# Designing a minibinder against a Pontibacter histidine kinase

The target was a histidine kinase from Pontibacter, possibly a single domain of it.

Target sequence: MDVSQIDLQQLRVKHIFFKTKVRALLYGGTYDEALFSDKSPVTAWLNTTGKQRYAHYPETSELASLHQGLIILAQSLYRQYCSGNIEQAHEMLKDMDQQSERFLVLLSKVEQEVLGNTIAGADAR

Starting binder sequence: SEEIKEKIRELVRENPLEELSDLLSELPDEHYREVRRKMSPEETREEIDRVIEVIKEFLLEKVASQ

Every structure and every effect on binding described here came from computation, not experiment.

## Round 1: Leu59 to Tyr

The Leu59 to Tyr variant was predicted to bind far less avidly than the starting design, which remained the template, the best design so far. Leu59, in the binder's third helix, had rested against the target's Val13 and Ile16. With tyrosine, the binder could not be placed reliably, perhaps because a large ring with a polar tip fits this aliphatic patch poorly.

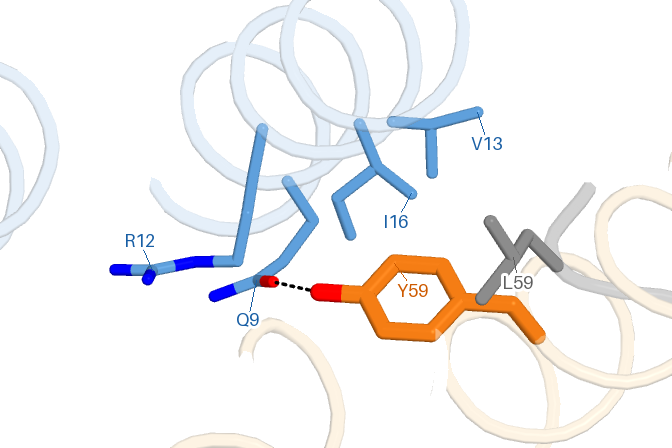
Binder Leu59 to Tyr beside target Gln9, Arg12, Val13 and Ile16, with the old side chain gray, the new one orange and target residues blue. Throughout, dashed lines are the polar contacts of just the one model drawn; the text follows the consensus of the predictions, so the two can differ.

## Round 2: Ser25 to Lys and Tyr32 to Met

Carrying Ser25 to Lys and Tyr32 to Met, both in the second helix, the binder far outperformed the template in predicted binding and replaced it. Ser25 had touched target Lys19 and made a backbone hydrogen bond with Arg23. Lys25 lay along Arg23 and formed a salt bridge with target Asp97, despite the positive charges nearby. Met32 kept the tyrosine's contact with target Tyr27 but not with Gly28.

Elsewhere, binder Asp29 paired with Arg23 and binder Arg33 hydrogen-bonded to Tyr27, while binder Asp22 lost its salt bridge to Lys19. Neither change could be credited alone.

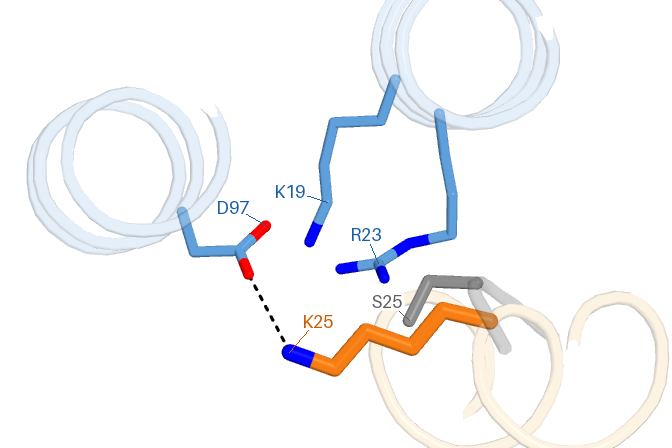
Binder Ser25 to Lys with target Lys19, Arg23 and Asp97.

## Round 3: Asp49 to Ser

With Asp49 to Ser, the binder was expected to bind much less avidly, and the change was dropped. Asp49, in the third helix, had formed a salt bridge with target Lys21 and a hydrogen bond with Thr30, in a target loop. Serine only grazed Thr30. Shorter and uncharged, it probably could not replace the carboxylate as an anchor.

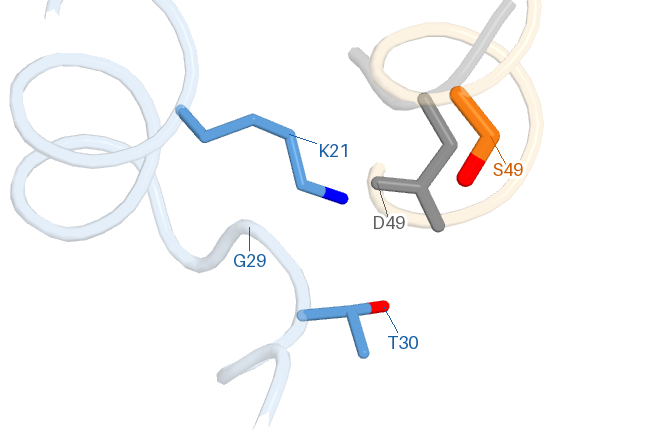
Binder Asp49 to Ser with target Lys21, Gly29 and Thr30.

## Round 4: Ile52 to Glu

The Ile52 to Glu variant's computed affinity was about the same as the template's, so the template stayed. Ile52, in the third helix, had packed against target Phe17, Thr20, Lys21 and Ala24. Glutamate gave up Phe17 but hydrogen-bonded to Thr20. Meanwhile, binder Asp49 lost its salt bridge and binder Leu60 lost contact with target Val13. Gains and losses apparently balanced.

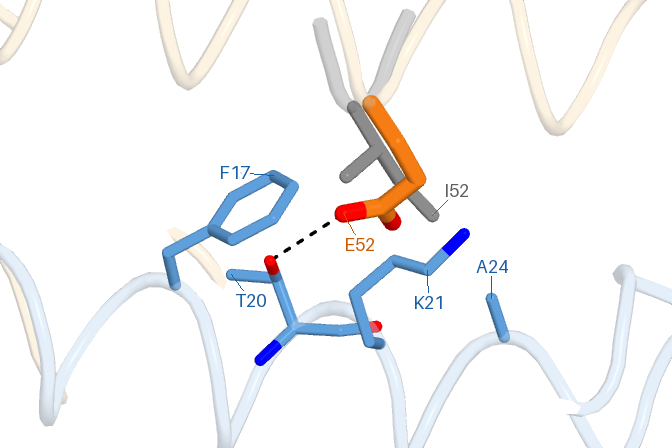
Binder Ile52 to Glu with target Phe17, Thr20, Lys21 and Ala24.

## Round 5: Leu60 to Arg

The Leu60 to Arg variant behaved in the model as a severely compromised binder and was set aside. Leu60, in the third helix, had leaned on target Val13, whereas arginine found no lasting partner. That contact had vanished in round 4 without net harm, so its loss hardly explained the result. A long, charged side chain may simply be unwelcome beside this nonpolar patch.

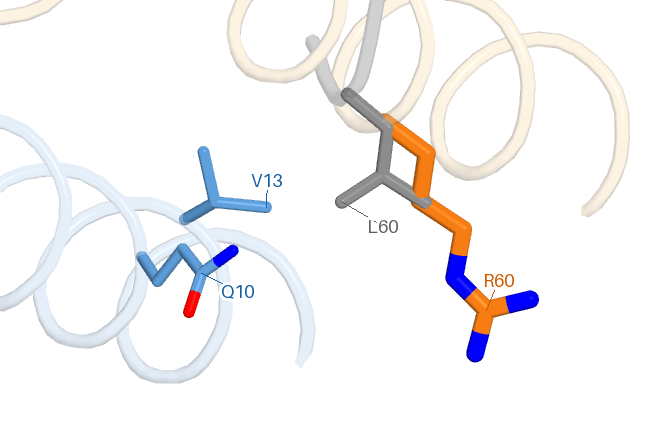
Binder Leu60 to Arg with target Gln10 and Val13.

## Round 6: Glu18 to Leu

The Glu18 to Leu variant was compared with the template, and its predicted binding was judged far worse. Glu18, in the second helix, sat near target Glu111, so removing its charge might have relieved repulsion. Instead, the variant had no dependable binding pose and was discarded. The contacts did not explain why.

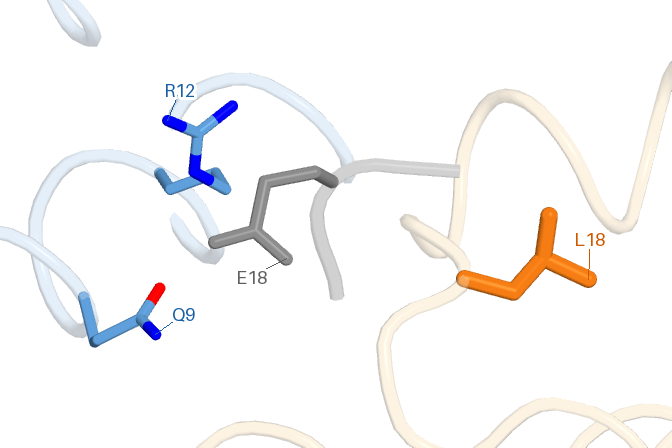
Binder Glu18 to Leu, laid onto the template's pose, with target Gln9 and Arg12.

## Round 7: Val63 to Asp

The Val63 to Asp variant was predicted to bind far less avidly and was not kept. Val63, near the end of the third helix, had packed against target Gln9. With aspartate, no convincing complex emerged. Burying a carboxylate costs water contacts, and aspartate is a poor helix former, so either effect could have contributed.

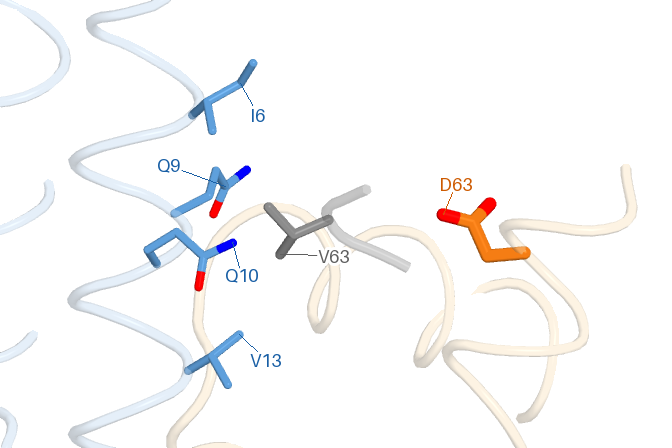
Binder Val63 to Asp, laid onto the template's pose, with target Ile6, Gln9, Gln10 and Val13.

## Round 8: Leu24 to Ile and Lys25 to Glu

Carrying Leu24 to Ile and Lys25 to Glu, the binder underperformed the template in predicted binding, and both changes were dropped. Position 24, in the second helix, only brushed target Ile16 with either side chain. Glu25 formed salt bridges with target Lys19 and Arg23, but now faced Asp97 with a like charge. Binder Asp22 regained Lys19, while binder Arg33 lost its hydrogen bond to target Tyr27.

Extra salt bridges thus did not guarantee a better design. The charge reversal may have hurt, but so may isoleucine, which suits helices less well than leucine.

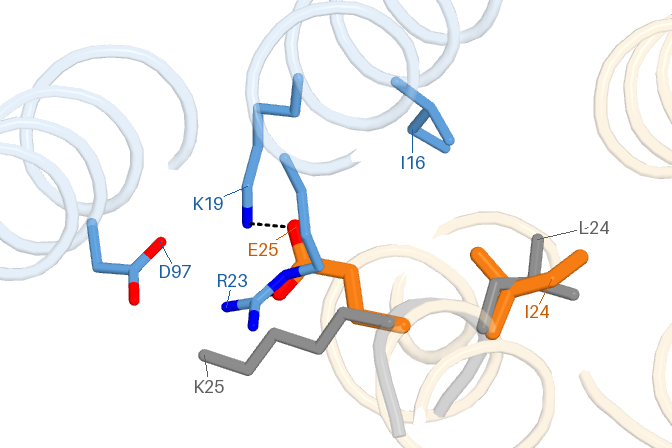
Binder Lys25 to Glu and Leu24 to Ile with target Ile16, Lys19, Arg23 and Asp97.

## Round 9: Lys25 to Ala and Lys56 to Leu

With Lys25 to Ala and Lys56 to Leu, the binder was expected to bind less avidly, so the template stood. Ala25 lost the Asp97 salt bridge and scarcely reached target Lys19 or Arg23. Leu56, in the third helix, packed on target Phe17 as lysine had.

Binder Asp22 and Glu26 gained salt bridges, but Asp29 lost its own, Met32 came away from target Tyr27, and Arg33 lost its hydrogen bond there. The disruption centered on the second helix, which suggested, without proving, that shortening residue 25 was responsible.

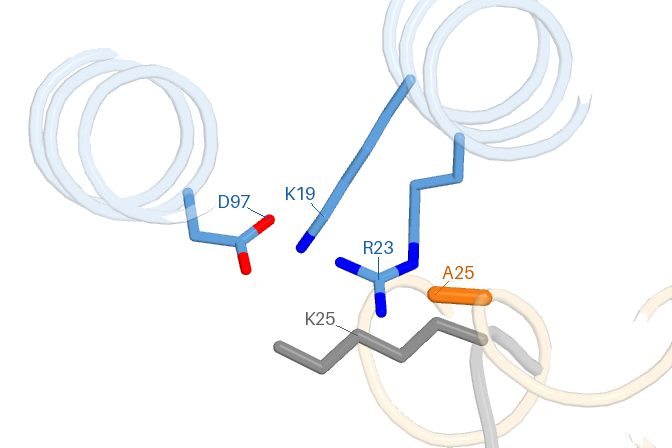
Binder Lys25 to Ala with target Lys19, Arg23 and Asp97.

## Round 10: Ile52 to Asn

The Ile52 to Asn variant's computed affinity was higher, and it became the template. Asparagine hydrogen-bonded to target Thr20 and stayed against Lys21, giving up Phe17 and Ala24. Binder Ile55 also settled onto Thr20.

Glutamate had bonded to Thr20 without a net gain, so the advantage may have come from doing so with a shorter, neutral side chain. Binder Asp49 again lost its salt bridge to Lys21, hinting that the Thr30 hydrogen bond was the more important loss in round 3.

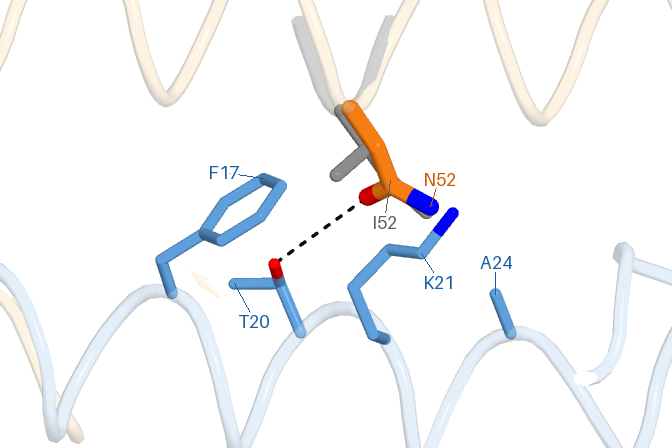
Binder Ile52 to Asn with target Phe17, Thr20, Lys21 and Ala24.

## Round 11: Arg36 to Trp

The Arg36 to Trp variant was modelled as a badly compromised binder and was discarded. Arg36, in the second helix, had hydrogen-bonded to the backbone of target Leu26 while lying against Tyr27. Tryptophan left the binder without a reliable pose. Its rigid ring probably could not reproduce arginine's flexible reach to the backbone.

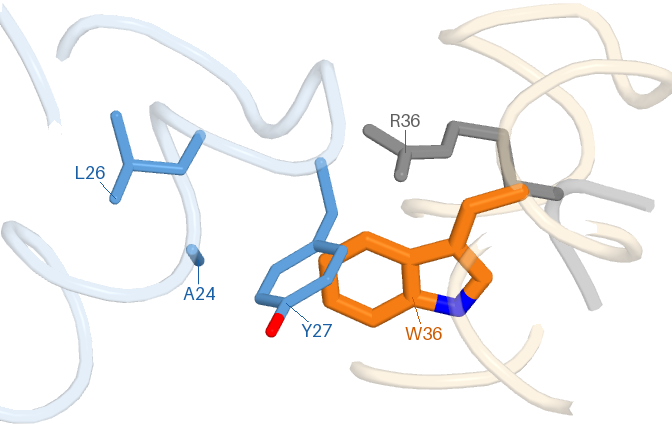
Binder Arg36 to Trp, laid onto the template's pose, with target Ala24, Leu26 and Tyr27.

## Round 12: Ile55 to Leu

Set against the template, the Ile55 to Leu variant was judged worse in predicted binding, and isoleucine stayed. Both side chains packed from the third helix onto target Thr20, and binder Asp49 even recovered its salt bridge. The contacts did not account for the decline, although side-chain shape may have mattered.

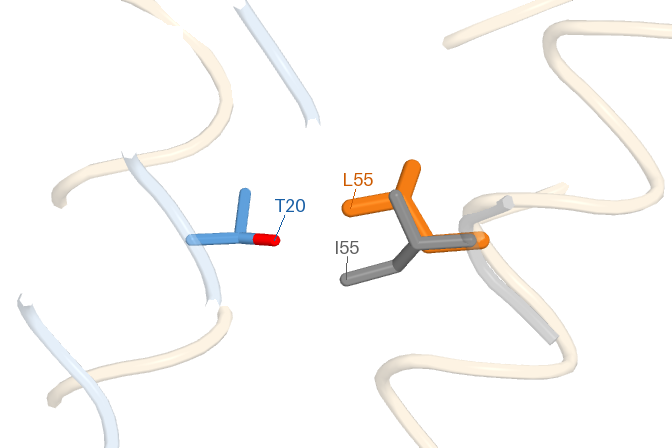
Binder Ile55 to Leu with target Thr20.

## Round 13: Glu18 to Leu

The Glu18 to Leu variant, now made from the Asn52 template, was predicted to bind far less avidly and was again dropped. Glutamate had still been close to target Glu111, and leucine again gave no trustworthy pose. The repetition suggested that this position tolerates a greasy side chain poorly.

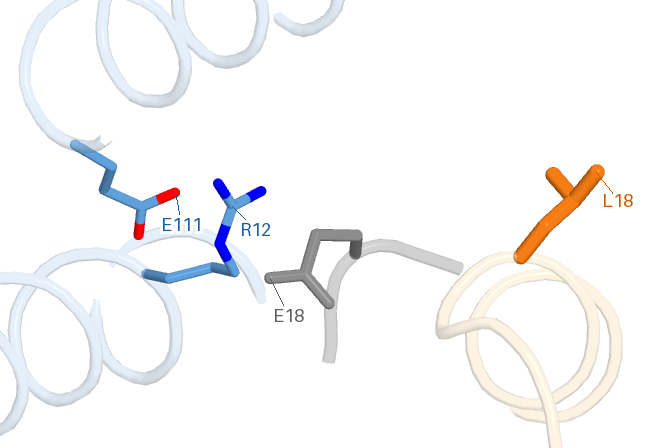
Binder Glu18 to Leu, laid onto the template's pose, with target Arg12 and Glu111.

## Round 14: Leu20 to Arg

Carrying Leu20 to Arg, the binder fell far short of the template in predicted binding and was not kept. Leu20, in the second helix, had made only glancing contact with target Ile16, yet with arginine the complex could not be modelled with confidence. So marginal a contact explained little. The leucine may instead support the binder's own core.

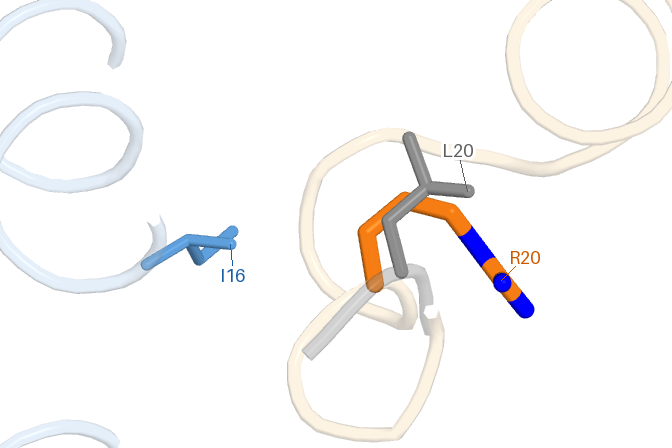
Binder Leu20 to Arg with target Ile16.

## Round 15: Pro28 to Leu

With Pro28 to Leu, the binder was expected to bind more avidly, and this became the template. Pro28, in the second helix, had no persistent target contact, whereas leucine packed against target Arg23 and Tyr27. Binder Asp29 traded packing on Tyr27 for a hydrogen bond, and binder Arg45 reached target Gly28. Binder Met32 and Arg33 lost packing on Ala24 and Tyr27, respectively.

Leucine plausibly helped by covering the tyrosine ring and arginine's aliphatic stem. Removing proline may also have steadied the helix.

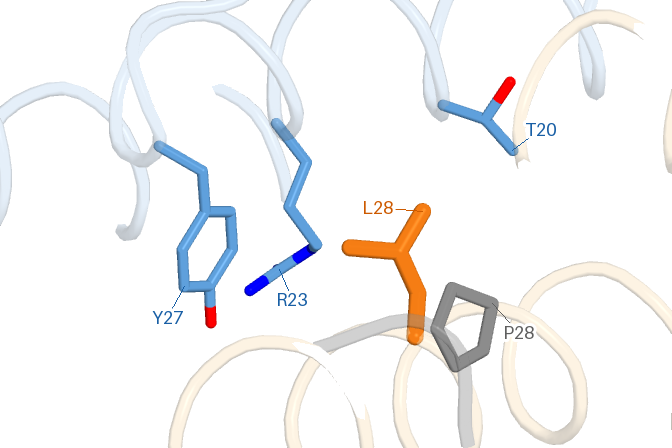
Binder Pro28 to Leu with target Thr20, Arg23 and Tyr27.

## Round 16: Glu18 to Gln and Lys56 to Leu

The variant with Glu18 to Gln and Lys56 to Leu had about the same computed affinity as the template, which was retained. Gln18 removed the like-charge pairing with target Glu111 and lay against Arg12. Leu56 again preserved contact with target Phe17. Unless their effects cancelled, both changes were tolerated, suggesting that position 18 needed polarity more than charge.

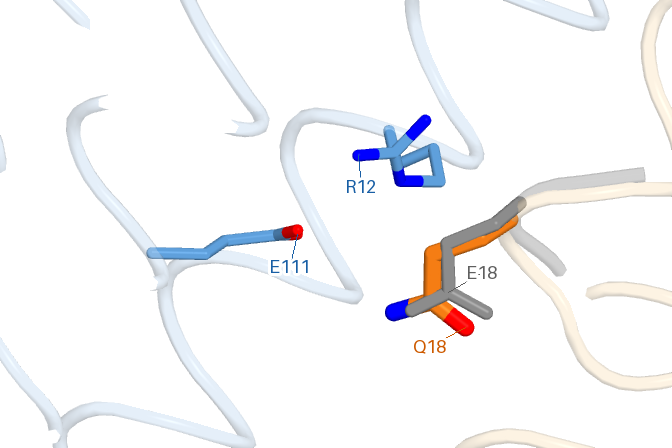
Binder Glu18 to Gln with target Arg12 and Glu111.

## The final design and what the target wants

The best design overall came from round 15. It carried Ser25 to Lys, Pro28 to Leu, Tyr32 to Met and Ile52 to Asn. Its modelled interface was confident, and its predicted binding was far better than the starting design's.

Final binder sequence: SEEIKEKIRELVRENPLEELSDLLKELLDEHMREVRRKMSPEETREEIDRVNEVIKEFLLEKVASQ

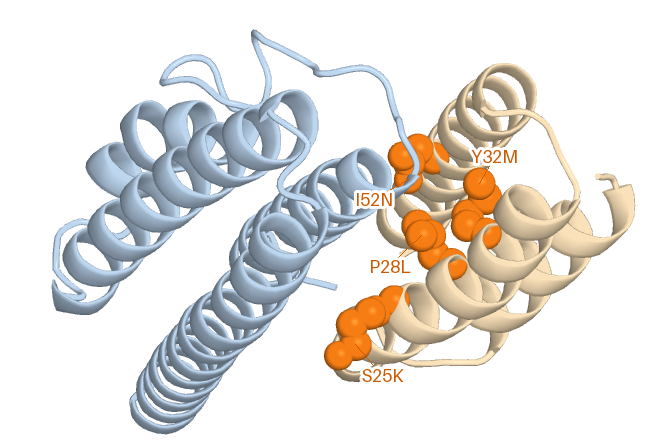
The whole final complex, with the target pale blue, the binder pale orange and the side chains that differ from the start as orange spheres.

The predictions favored aliphatic side chains over the target's Gln9, Val13 and Ile16, supplied by binder Leu17 (itself never varied), Leu59 and Val63. Around target Arg23 and Tyr27, they favored packing from binder Leu28 and Met32, with polar bonds from Asp29 and from Arg36, which reached the target's Leu26 backbone. Designs with lysine at binder position 25 fared best, though it was never tested alone and the final model retained its packing on Arg23 without the Asp97 salt bridge.

At target Thr20, the predictions favored a small, neutral hydrogen-bonding partner, binder Asn52, with Ile55 alongside. At target Thr30, they favored the carboxylate of binder Asp49. They argued against bulky aromatics at binder positions 36 and 59, arginine at 20 and 60, aspartate at 63, and leucine in place of a polar residue at 18.